Mutating a minibinder against a TonB C-terminal domain-containing protein

The starting design is a 76-residue minibinder whose first two helices flank a short strand and a long loop. The strand and loop lie along a strand of the target, a TonB C-terminal domain-containing protein from Bacteroidota.

Target sequence: MKKYIIIGLLCAFSNLIQGQEKNEVAFAVIEQVPIYKGCKKNLSNKEQRACMSSKVTKHVVKHFNIKVAKGLGFPNGKVRIDLIFKINTKGDVVGIRARGPHKKLEEEARRVINLLPKFIPGYQKGKPVTVPYALPLIFNIDNSKYNKKK

Starting binder sequence: DESLLNLIKMMLSLYLKNGMMIPLMPAEGQMDEEEKEFYEETIKFVLENDFKSLEDVEKKAEKLYEKILKKLEEKQ

Here is the predicted structure of the unmutated complex.
């Protein structure tokens, strides 16, 4: 009636269930957001996000070839492509994924995001961190523009 | 700080001119309530509205920003 020394195997099983880091900055306000090329370094995080949004918007408008939609059977109207990507600890754009109504639109969206310049990475507690972003790209298809203009 | 208002104006102006709106959003949990409300309302506004001119964009952007601020006050 003595000595159950079968022992705490408790650590071996419950510790291995969830060993992933999906949430490294998910519930904390980041101390320094990533900085886009040409944004002033002395901005608040909100101002940096606004500057980055402005610069990325102009980049996508400049580089996204909406004529990729030509001949894919889309009616006139609004189309949405949901992009996600990350700015890693080196400031590189990585993990680009796109979900939209056609693979050719998804490919063009990924191509354009991959052309983004290197960022200054985000920082938390003096260390660079990976920062995820979402970009719901919304655009109009006007099929009359494909047939009449150069 | 009017940087969000200026961002609304720029996004709506580019949508008027080019038919593209591109709200770059930080991930969930990286936005405060003001930023979250801004993106949600701006996307909804573009999906529900058309724009006639640059002057129309400016007026509508100011109204949208005021609506966002009012909603934020009501959530306190």
């Amino acid at each position: 009636m003595k000595k159950y020394i079968i022992i705490g195997l408790l650590c071996a099983f419950s510790n291995l269930i969830q060993g992933q880091e999906k949430n490294e900055v998910a519930f904390a306000v980041i101390e320094q957001v990533p900085i886009y090329k040409g944004c002033k370094k002395n901005l608040s995080n909100k101002e940096q996000r606004a500057c980055m949004s402005s610069k990325v918007t102009k980049h996508v408008v400049k580089h996204f070839n909406i004529k990729v939609a030509k001949g894919l059977g889309f009616p006139n109207g609004k189309v949405r492509i949901d992009l996600i990507f990350k700015i890693n600890t080196k400031g590189d754009v990585v993990g680009i994924r796109a979900r939209g109504p056609h693979k050719k639109l998804e490919e063009e969206a990924r191509r354009v995001i991959n052309l983004l310049p290197k960022f200054i990475p985000g920082y938390q507690k003096g260390k660079p961190v990976t920062v995820p972003y979402a970009l719901p790209l919304i655009f109009n298809i006007d099929n009359s523009k494909y047939n009449k203009k150069k | 700080d009017e940087s969000l208002l200026n961002l609304i104006k720029m996004m709506l102006s580019l949508y008027l001119k080019n038919g593209m709106m591109i709200p770059l959003m930080p991930a969930e949990g990286q936005m405060d309530e003001e930023e979250k409300e801004f993106y949600e309302e701006t996307i909804k506004f573009v999906l529900e509205n058309d724009f006639k001119s640059l002057e129309d964009v400016e007026k509508k952007a100011e109204k949208l920003y005021e609506k966002i601020l009012k909603k934020l006050e009501e959530k306190q």

Backbone hydrogen bonds join binder Gly19, Met21, Met25 and Ala27 to target Asn140, Ile138, Ala134 and Pro132, respectively. Binder Met20, Ile22 and Leu24 reach into a largely hydrophobic groove between that target strand and a target helix.

All structures and binding effects here are computed predictions, and experiments might show otherwise. Each mutant is made from the best binder so far, called the reference, and compared with it.

1. Binder Pro23 rests on target Pro136, and binder Ala27 both touches and hydrogen-bonds to target Pro132. What is the expected outcome of P23A with A27P? Binding is likely improved, and this mutant becomes the reference. Ala23 makes a backbone hydrogen bond with target Pro136, plausibly through the amide hydrogen that proline lacks. Pro27 gives up its backbone bond but touches target Tyr133 as well as Pro132. Either mutation could supply the gain.

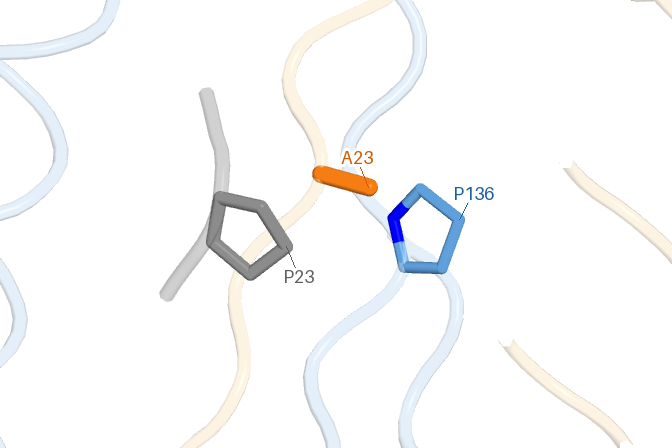
P23A beside target Pro136, with the old side chain gray, the new one orange and the target blue. Each close-up shows one of several predicted models, with close polar atoms joined by dashes; the description keeps to bonds found in a majority of the models.

2. Binder Met21 pairs with the backbone of target Ile138 and leans on that residue, while binder Asp32 has no lasting contact. Would M21L with D32M bind more tightly or more loosely? Far more loosely, the model predicts. Leu21 keeps both interactions and Met32 stays free. Binder Pro26 and Val46 lose touch with target Arg49 and Ile138, respectively, but the contacts do not readily explain so large a drop.

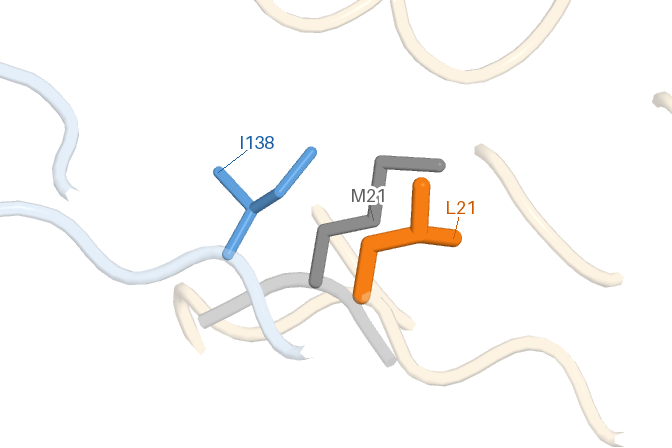
M21L next to target Ile138.

3. Binder Leu24 fills a pocket of target Met52, Ser53, Val56, Phe85, Tyr133 and Leu135, and binder Gln30 meets target Ala26 and the Phe27 backbone. Suppose L24I and Q30G are present: is this a poorer binder? Yes, a much poorer one is predicted. It sits differently, with Ile24 only grazing target Val61 and Ile138, and Gly30 brushing target Asn140. Isoleucine's branch near the backbone may fit the pocket badly, or glycine may loosen the loop.

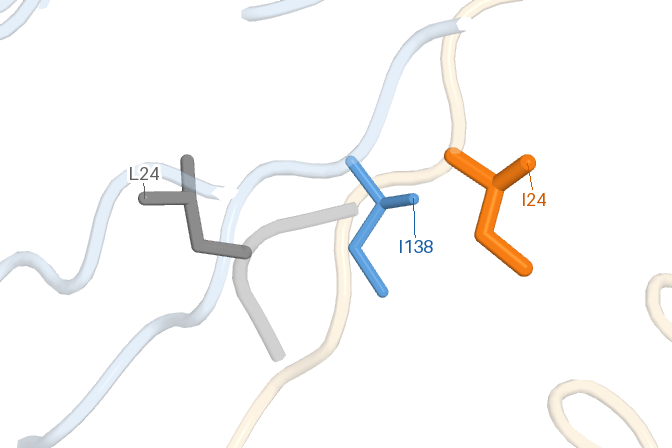
L24I near target Ile138, with the old binder laid onto the new pose.

4. Binder Ile22 sits against target Thr57, Val60, Leu135 and Leu137, and binder Pro27 against target Pro132 and Tyr133. If I22W and P27V are made, does binding suffer? Yes, predicted binding suffers greatly. The model cannot place the binder reliably. Tryptophan may be too large for the groove, though losing the proline could also matter.

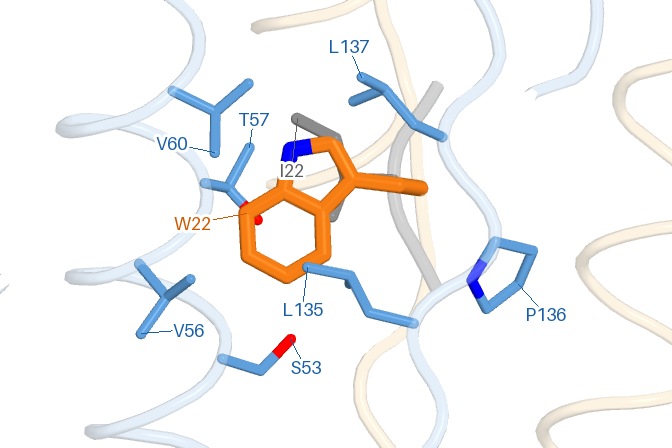
I22W among target Thr57, Val60, Leu135 and Leu137.

5. Binder Ile22 lies in that same groove, and binder Leu47 touches target Ile138. What happens with I22P and L47M? Predicted binding improves, making this the new reference. Pro22 keeps target Thr57, Val60 and Leu137 and trades Leu135 for Val61. Met47 reaches target Lys78 as well as Ile138. The proline ring may hold the strand in its bound shape, and flexible methionine may add packing, but their shares cannot be separated.

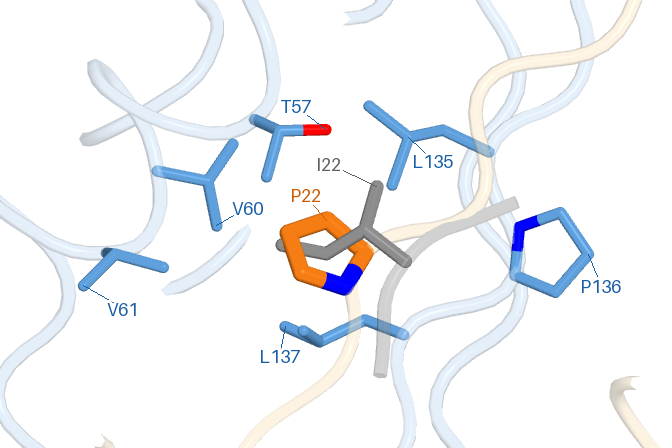
I22P with target Thr57, Val60, Val61, Leu135 and Leu137.

6. Met10 and Leu12, in the binder's first helix, make no persistent target contact in the reference. What should be expected of M10Y with L12F? Binding is likely improved, and both mutations are carried forward. Tyr10 only skims target Ser54 and Thr57, and Phe12 has no regular partner. Elsewhere, binder Pro26 and Gln30 gain contacts with target Phe27, and binder Met47 with target Arg80, so the benefit may be indirect.

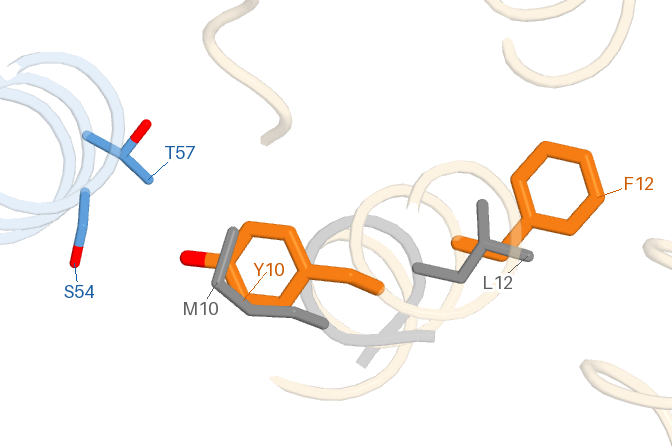
M10Y and L12F, shown with target Ser54 and Thr57.

7. Binder Ala23 bonds to the backbone of target Pro136, next to binder Leu24 in its pocket. Is binding tighter or looser with A23M and L24F? It is predicted to be looser. Met23 keeps the bond and adds packing on Pro136, while Phe24 meets the same pocket residues as leucine. The backbone of binder Val46 loses its hydrogen bond to target Lys78. The aromatic ring may crowd the pocket, though the contacts give no clear cause.

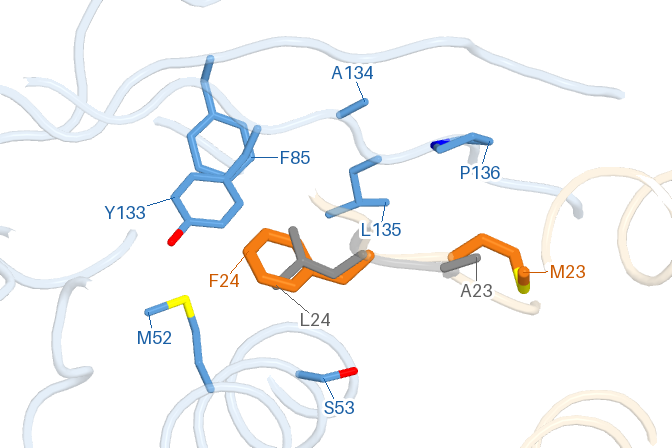
A23M and L24F with target Met52, Phe85, Tyr133, Leu135 and Pro136.

8. Binder Met20 covers target Val60, Val61, Phe64, Ile66, Leu137 and Phe139, beside binder Pro22 in the groove. Would M20I with P22W make a poorer binder? Yes, far poorer by prediction, with no trustworthy bound arrangement. This echoes the earlier tryptophan at position 22 and suggests limited room, although isoleucine's shorter reach may contribute.

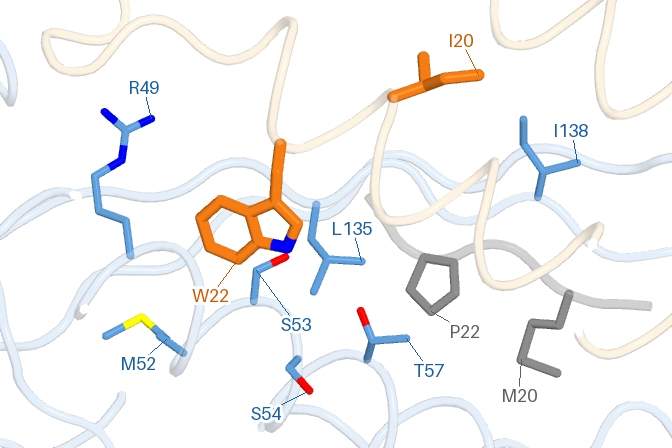
M20I and P22W laid onto the reference pose, with target Ser53, Thr57, Leu135 and Ile138.

9. Binder Leu14 and Pro22 both touch target Thr57, the proline from within the groove. Would binding suffer from L14Y and P22D? Yes, a severe loss is expected, and the binder's position becomes uncertain. Burying aspartate's charge among valines and leucines is probably costly; the tyrosine's role is unresolved.

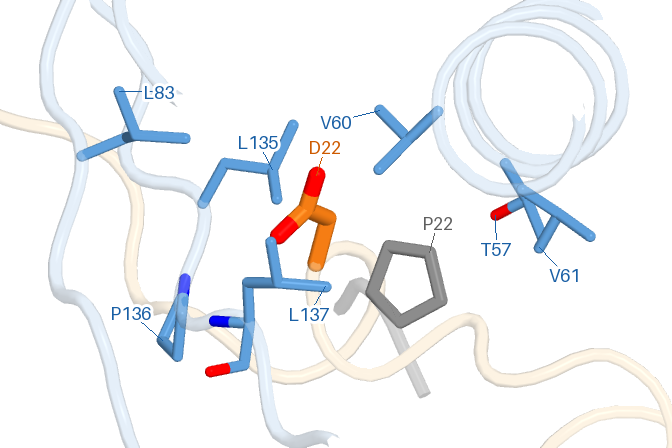
P22D laid onto the reference pose, near target Thr57, Val60, Val61 and Leu137.

10. Binder Met20 spans its hydrophobic patch, and binder Met47 lies against target Lys78, Arg80 and Ile138. What happens with M20I and M47E? Modelled binding gets weaker. Ile20 keeps target Val61, Phe64 and Phe139 but loses Val60, Ile66 and Leu137. Glu47 still touches target Ile138 and forms a salt bridge with Arg80. That charge pair apparently cannot make up for the lost packing.

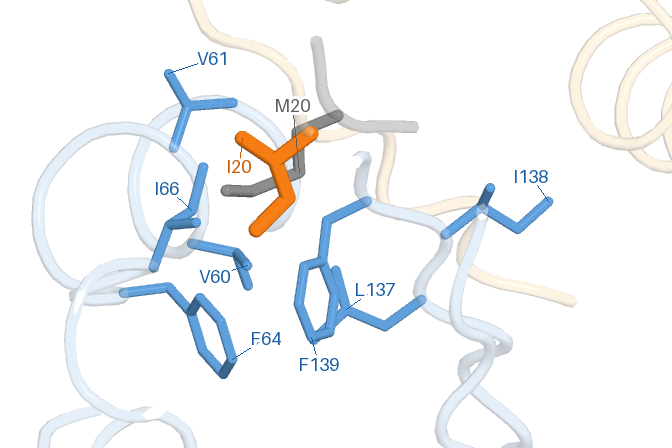
M20I with target Val60, Val61, Phe64, Ile66, Leu137 and Phe139.

11. Binder Asn18 and Pro22 share a neighbor in target Val61. How is N18L with P22V expected to fare? Binding is likely much impaired, and no dependable complex emerges. Valine is small and nonpolar, so lost backbone rigidity is a more plausible cause than crowding, but replacing the asparagine could also be responsible.

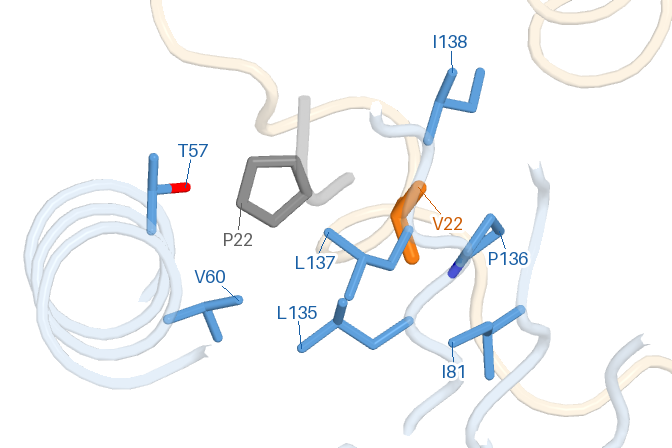
P22V laid onto the reference pose, beside target Thr57, Val60, Leu135 and Leu137.

12. Binder Met21 pairs with target Ile138, and binder Pro22 contacts target Thr57, Val60, Val61 and Leu137. Does M21I with P22A bind more tightly or more loosely? Much more loosely, according to the model, which finds no convincing placement. Alanine may underfill the groove. The earlier mutant lacking Met21 also fares badly, so either change may count.

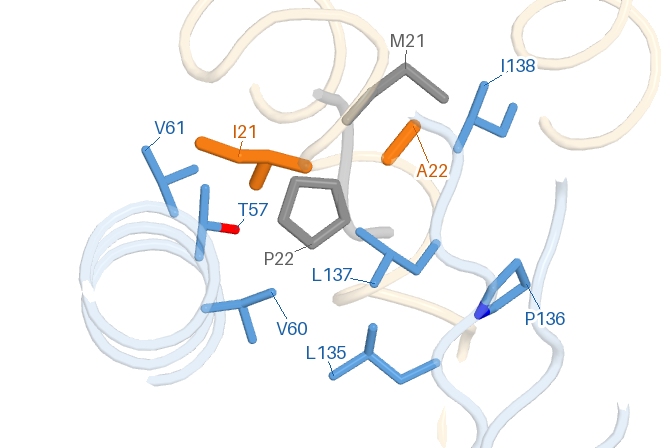
M21I and P22A laid onto the reference pose, with target Val60, Val61, Leu137 and Ile138.

13. Binder Pro22 faces the groove while binder Ala23 bonds to target Pro136. Suppose P22F and A23W are present: is the binder poorer? Yes, it is predicted to be far poorer, and how it would sit is unclear. Adjacent bulky rings may keep the two backbones from pairing.

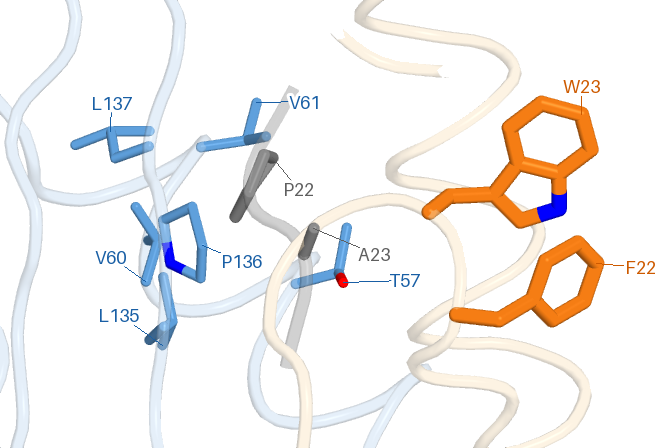
P22F and A23W laid onto the reference pose, by target Thr57, Val60, Pro136 and Leu137.

14. Binder Pro27 nestles against target Phe27, Pro132 and Tyr133, and binder Met47 against target Lys78, Arg80 and Ile138. If P27I and M47G are made, does binding suffer? Yes, computed binding falls sharply, leaving no well-defined complex. Isoleucine may let the loop flex, while glycine removes a packing side chain and may destabilize the second helix.

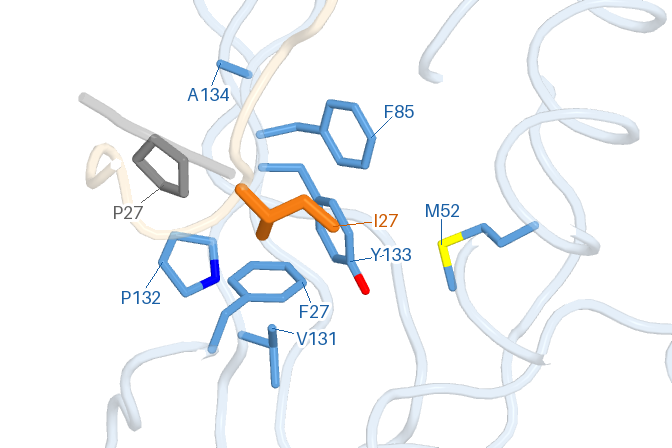
P27I laid onto the reference pose, near target Phe27, Pro132 and Tyr133.

15. Binder Leu24 occupies its pocket, and binder Val46 touches target Ile138 while its backbone bonds to target Lys78. What follows from L24Y with V46Y? Predicted binding gets much weaker. Tyr46 preserves valine's contacts, but the binder shifts and Tyr24 merely brushes target Ser53, Ala134 and Leu135. Binder Met20, Pro22 and Pro26 also lose contacts. The pocket probably accommodates tyrosine's bulk and hydroxyl poorly.

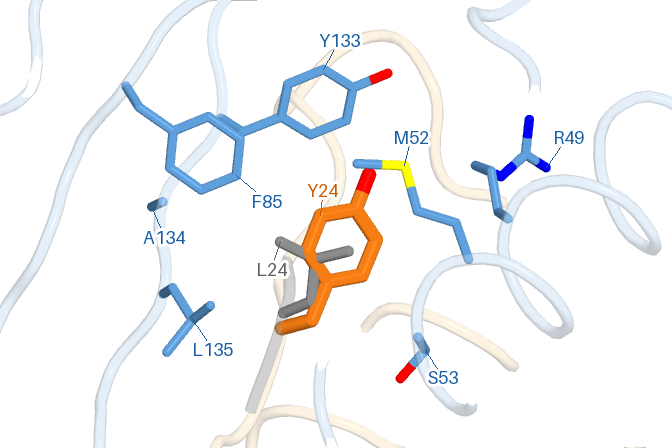
L24Y with target Ser53, Phe85, Tyr133, Ala134 and Leu135.

16. Binder Tyr15 leans on target Lys78, and binder Gln30 touches target Ala26 and hydrogen-bonds to the Phe27 backbone. What is the outlook for Y15F with Q30D? Binding is likely greatly impaired, with no reliable structure to inspect. Aspartate is shorter than glutamine and lacks its hydrogen-bond donor, which may release the loop. The missing tyrosine hydroxyl could matter too.

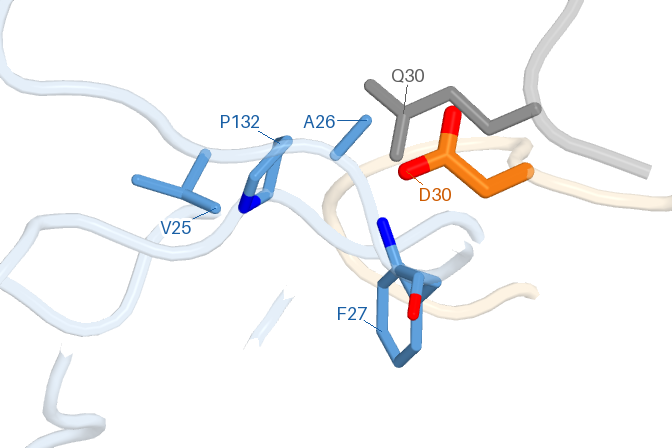
Q30D laid onto the reference pose, beside target Val25, Ala26 and Phe27.

17. Binder Tyr15 meets target Lys78, and binder Gly19 pairs with the backbone of target Asn140. Would Y15L with G19I tighten or loosen binding? The prediction is far looser binding, without a settled position on the target. Glycine may permit a turn into the strand that isoleucine resists, and leucine may not replace the aromatic packing.

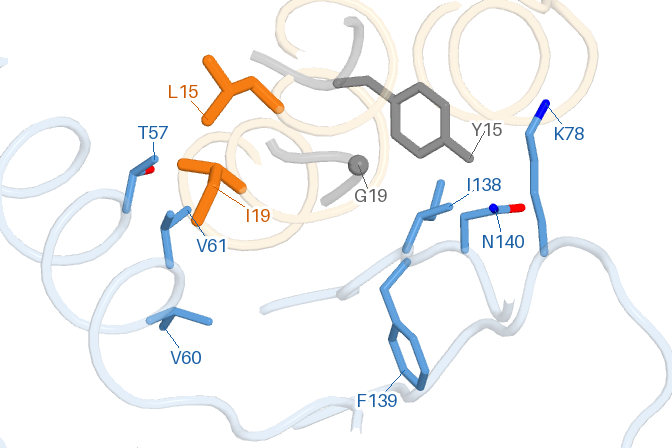
Y15L and G19I laid onto the reference pose, with target Lys78, Ile138 and Asn140.

18. Binder Leu24 sits in its pocket, whereas binder Glu48 only grazes target Lys78. Would L24Y with E48Q give a poorer binder? Yes, a far poorer one is expected. Tyr24 retains only target Met52, Ser53 and Tyr133, Gln48 has no lasting contact, and binder Pro27 and Gln30 lose interactions. Large losses with two different partner mutations point to Tyr24 as the probable cause.

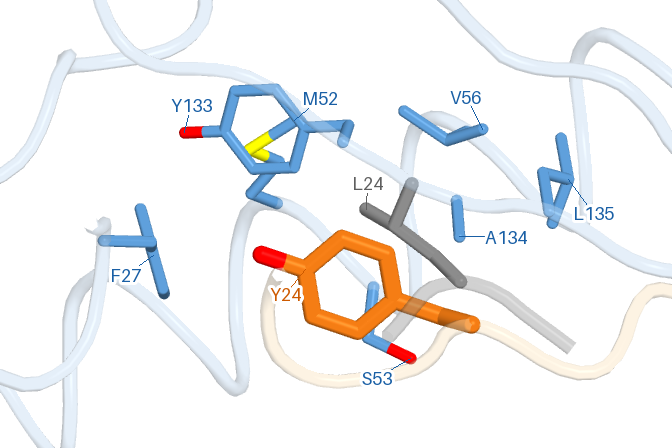
L24Y among target Met52, Ser53, Val56, Tyr133 and Leu135.

The best design overall is mutant 6, which carries M10Y, L12F, I22P, P23A, A27P and L47M. It is predicted to bind far better than the starting design, and its interface is modelled with confidence.

Final binder sequence: DESLLNLIKYMFSLYLKNGMMPALMPPEGQMDEEEKEFYEETIKFVMENDFKSLEDVEKKAEKLYEKILKKLEEKQ

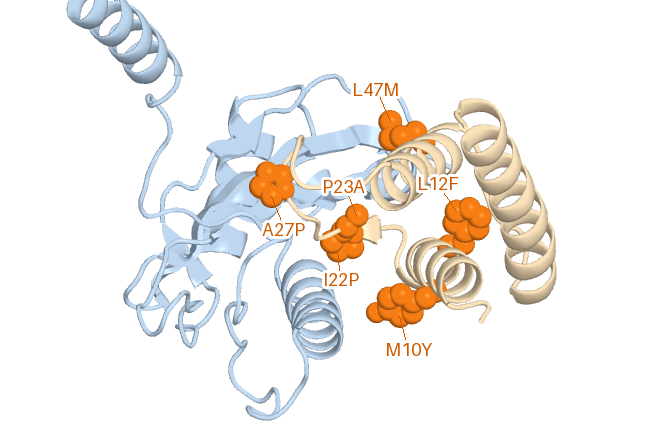
The final complex, with the target pale blue, the binder pale orange and side chains that differ from the start as orange spheres.

The predictions favor a binder that pairs its backbone with the target strand from Ala134 to Asn140, through binder Gly19, Met21, Ala23 and Met25. The intervening side chains carry the hydrophobic packing: a long, flexible methionine at 20, a compact proline at 22 and leucine at 24. Beyond the groove, the favored design sets Pro27 against target Phe27, Pro132 and Tyr133, uses Gln30 to bond to the target backbone, and lays Met47 across target Lys78, Arg80 and Ile138. Aromatic residues at binder positions 10 and 12 help as a pair, perhaps indirectly.

The predictions disfavor aromatic or acidic residues at binder position 22, where even mutants with valine or alanine fare badly. They also argue against isoleucine or aromatic rings at 24, a shorter branched residue at 20, and replacing Tyr15, Gly19 or Met21. Because every mutant carries two changes, these preferences are firmest where they recur, at positions 22 and 24.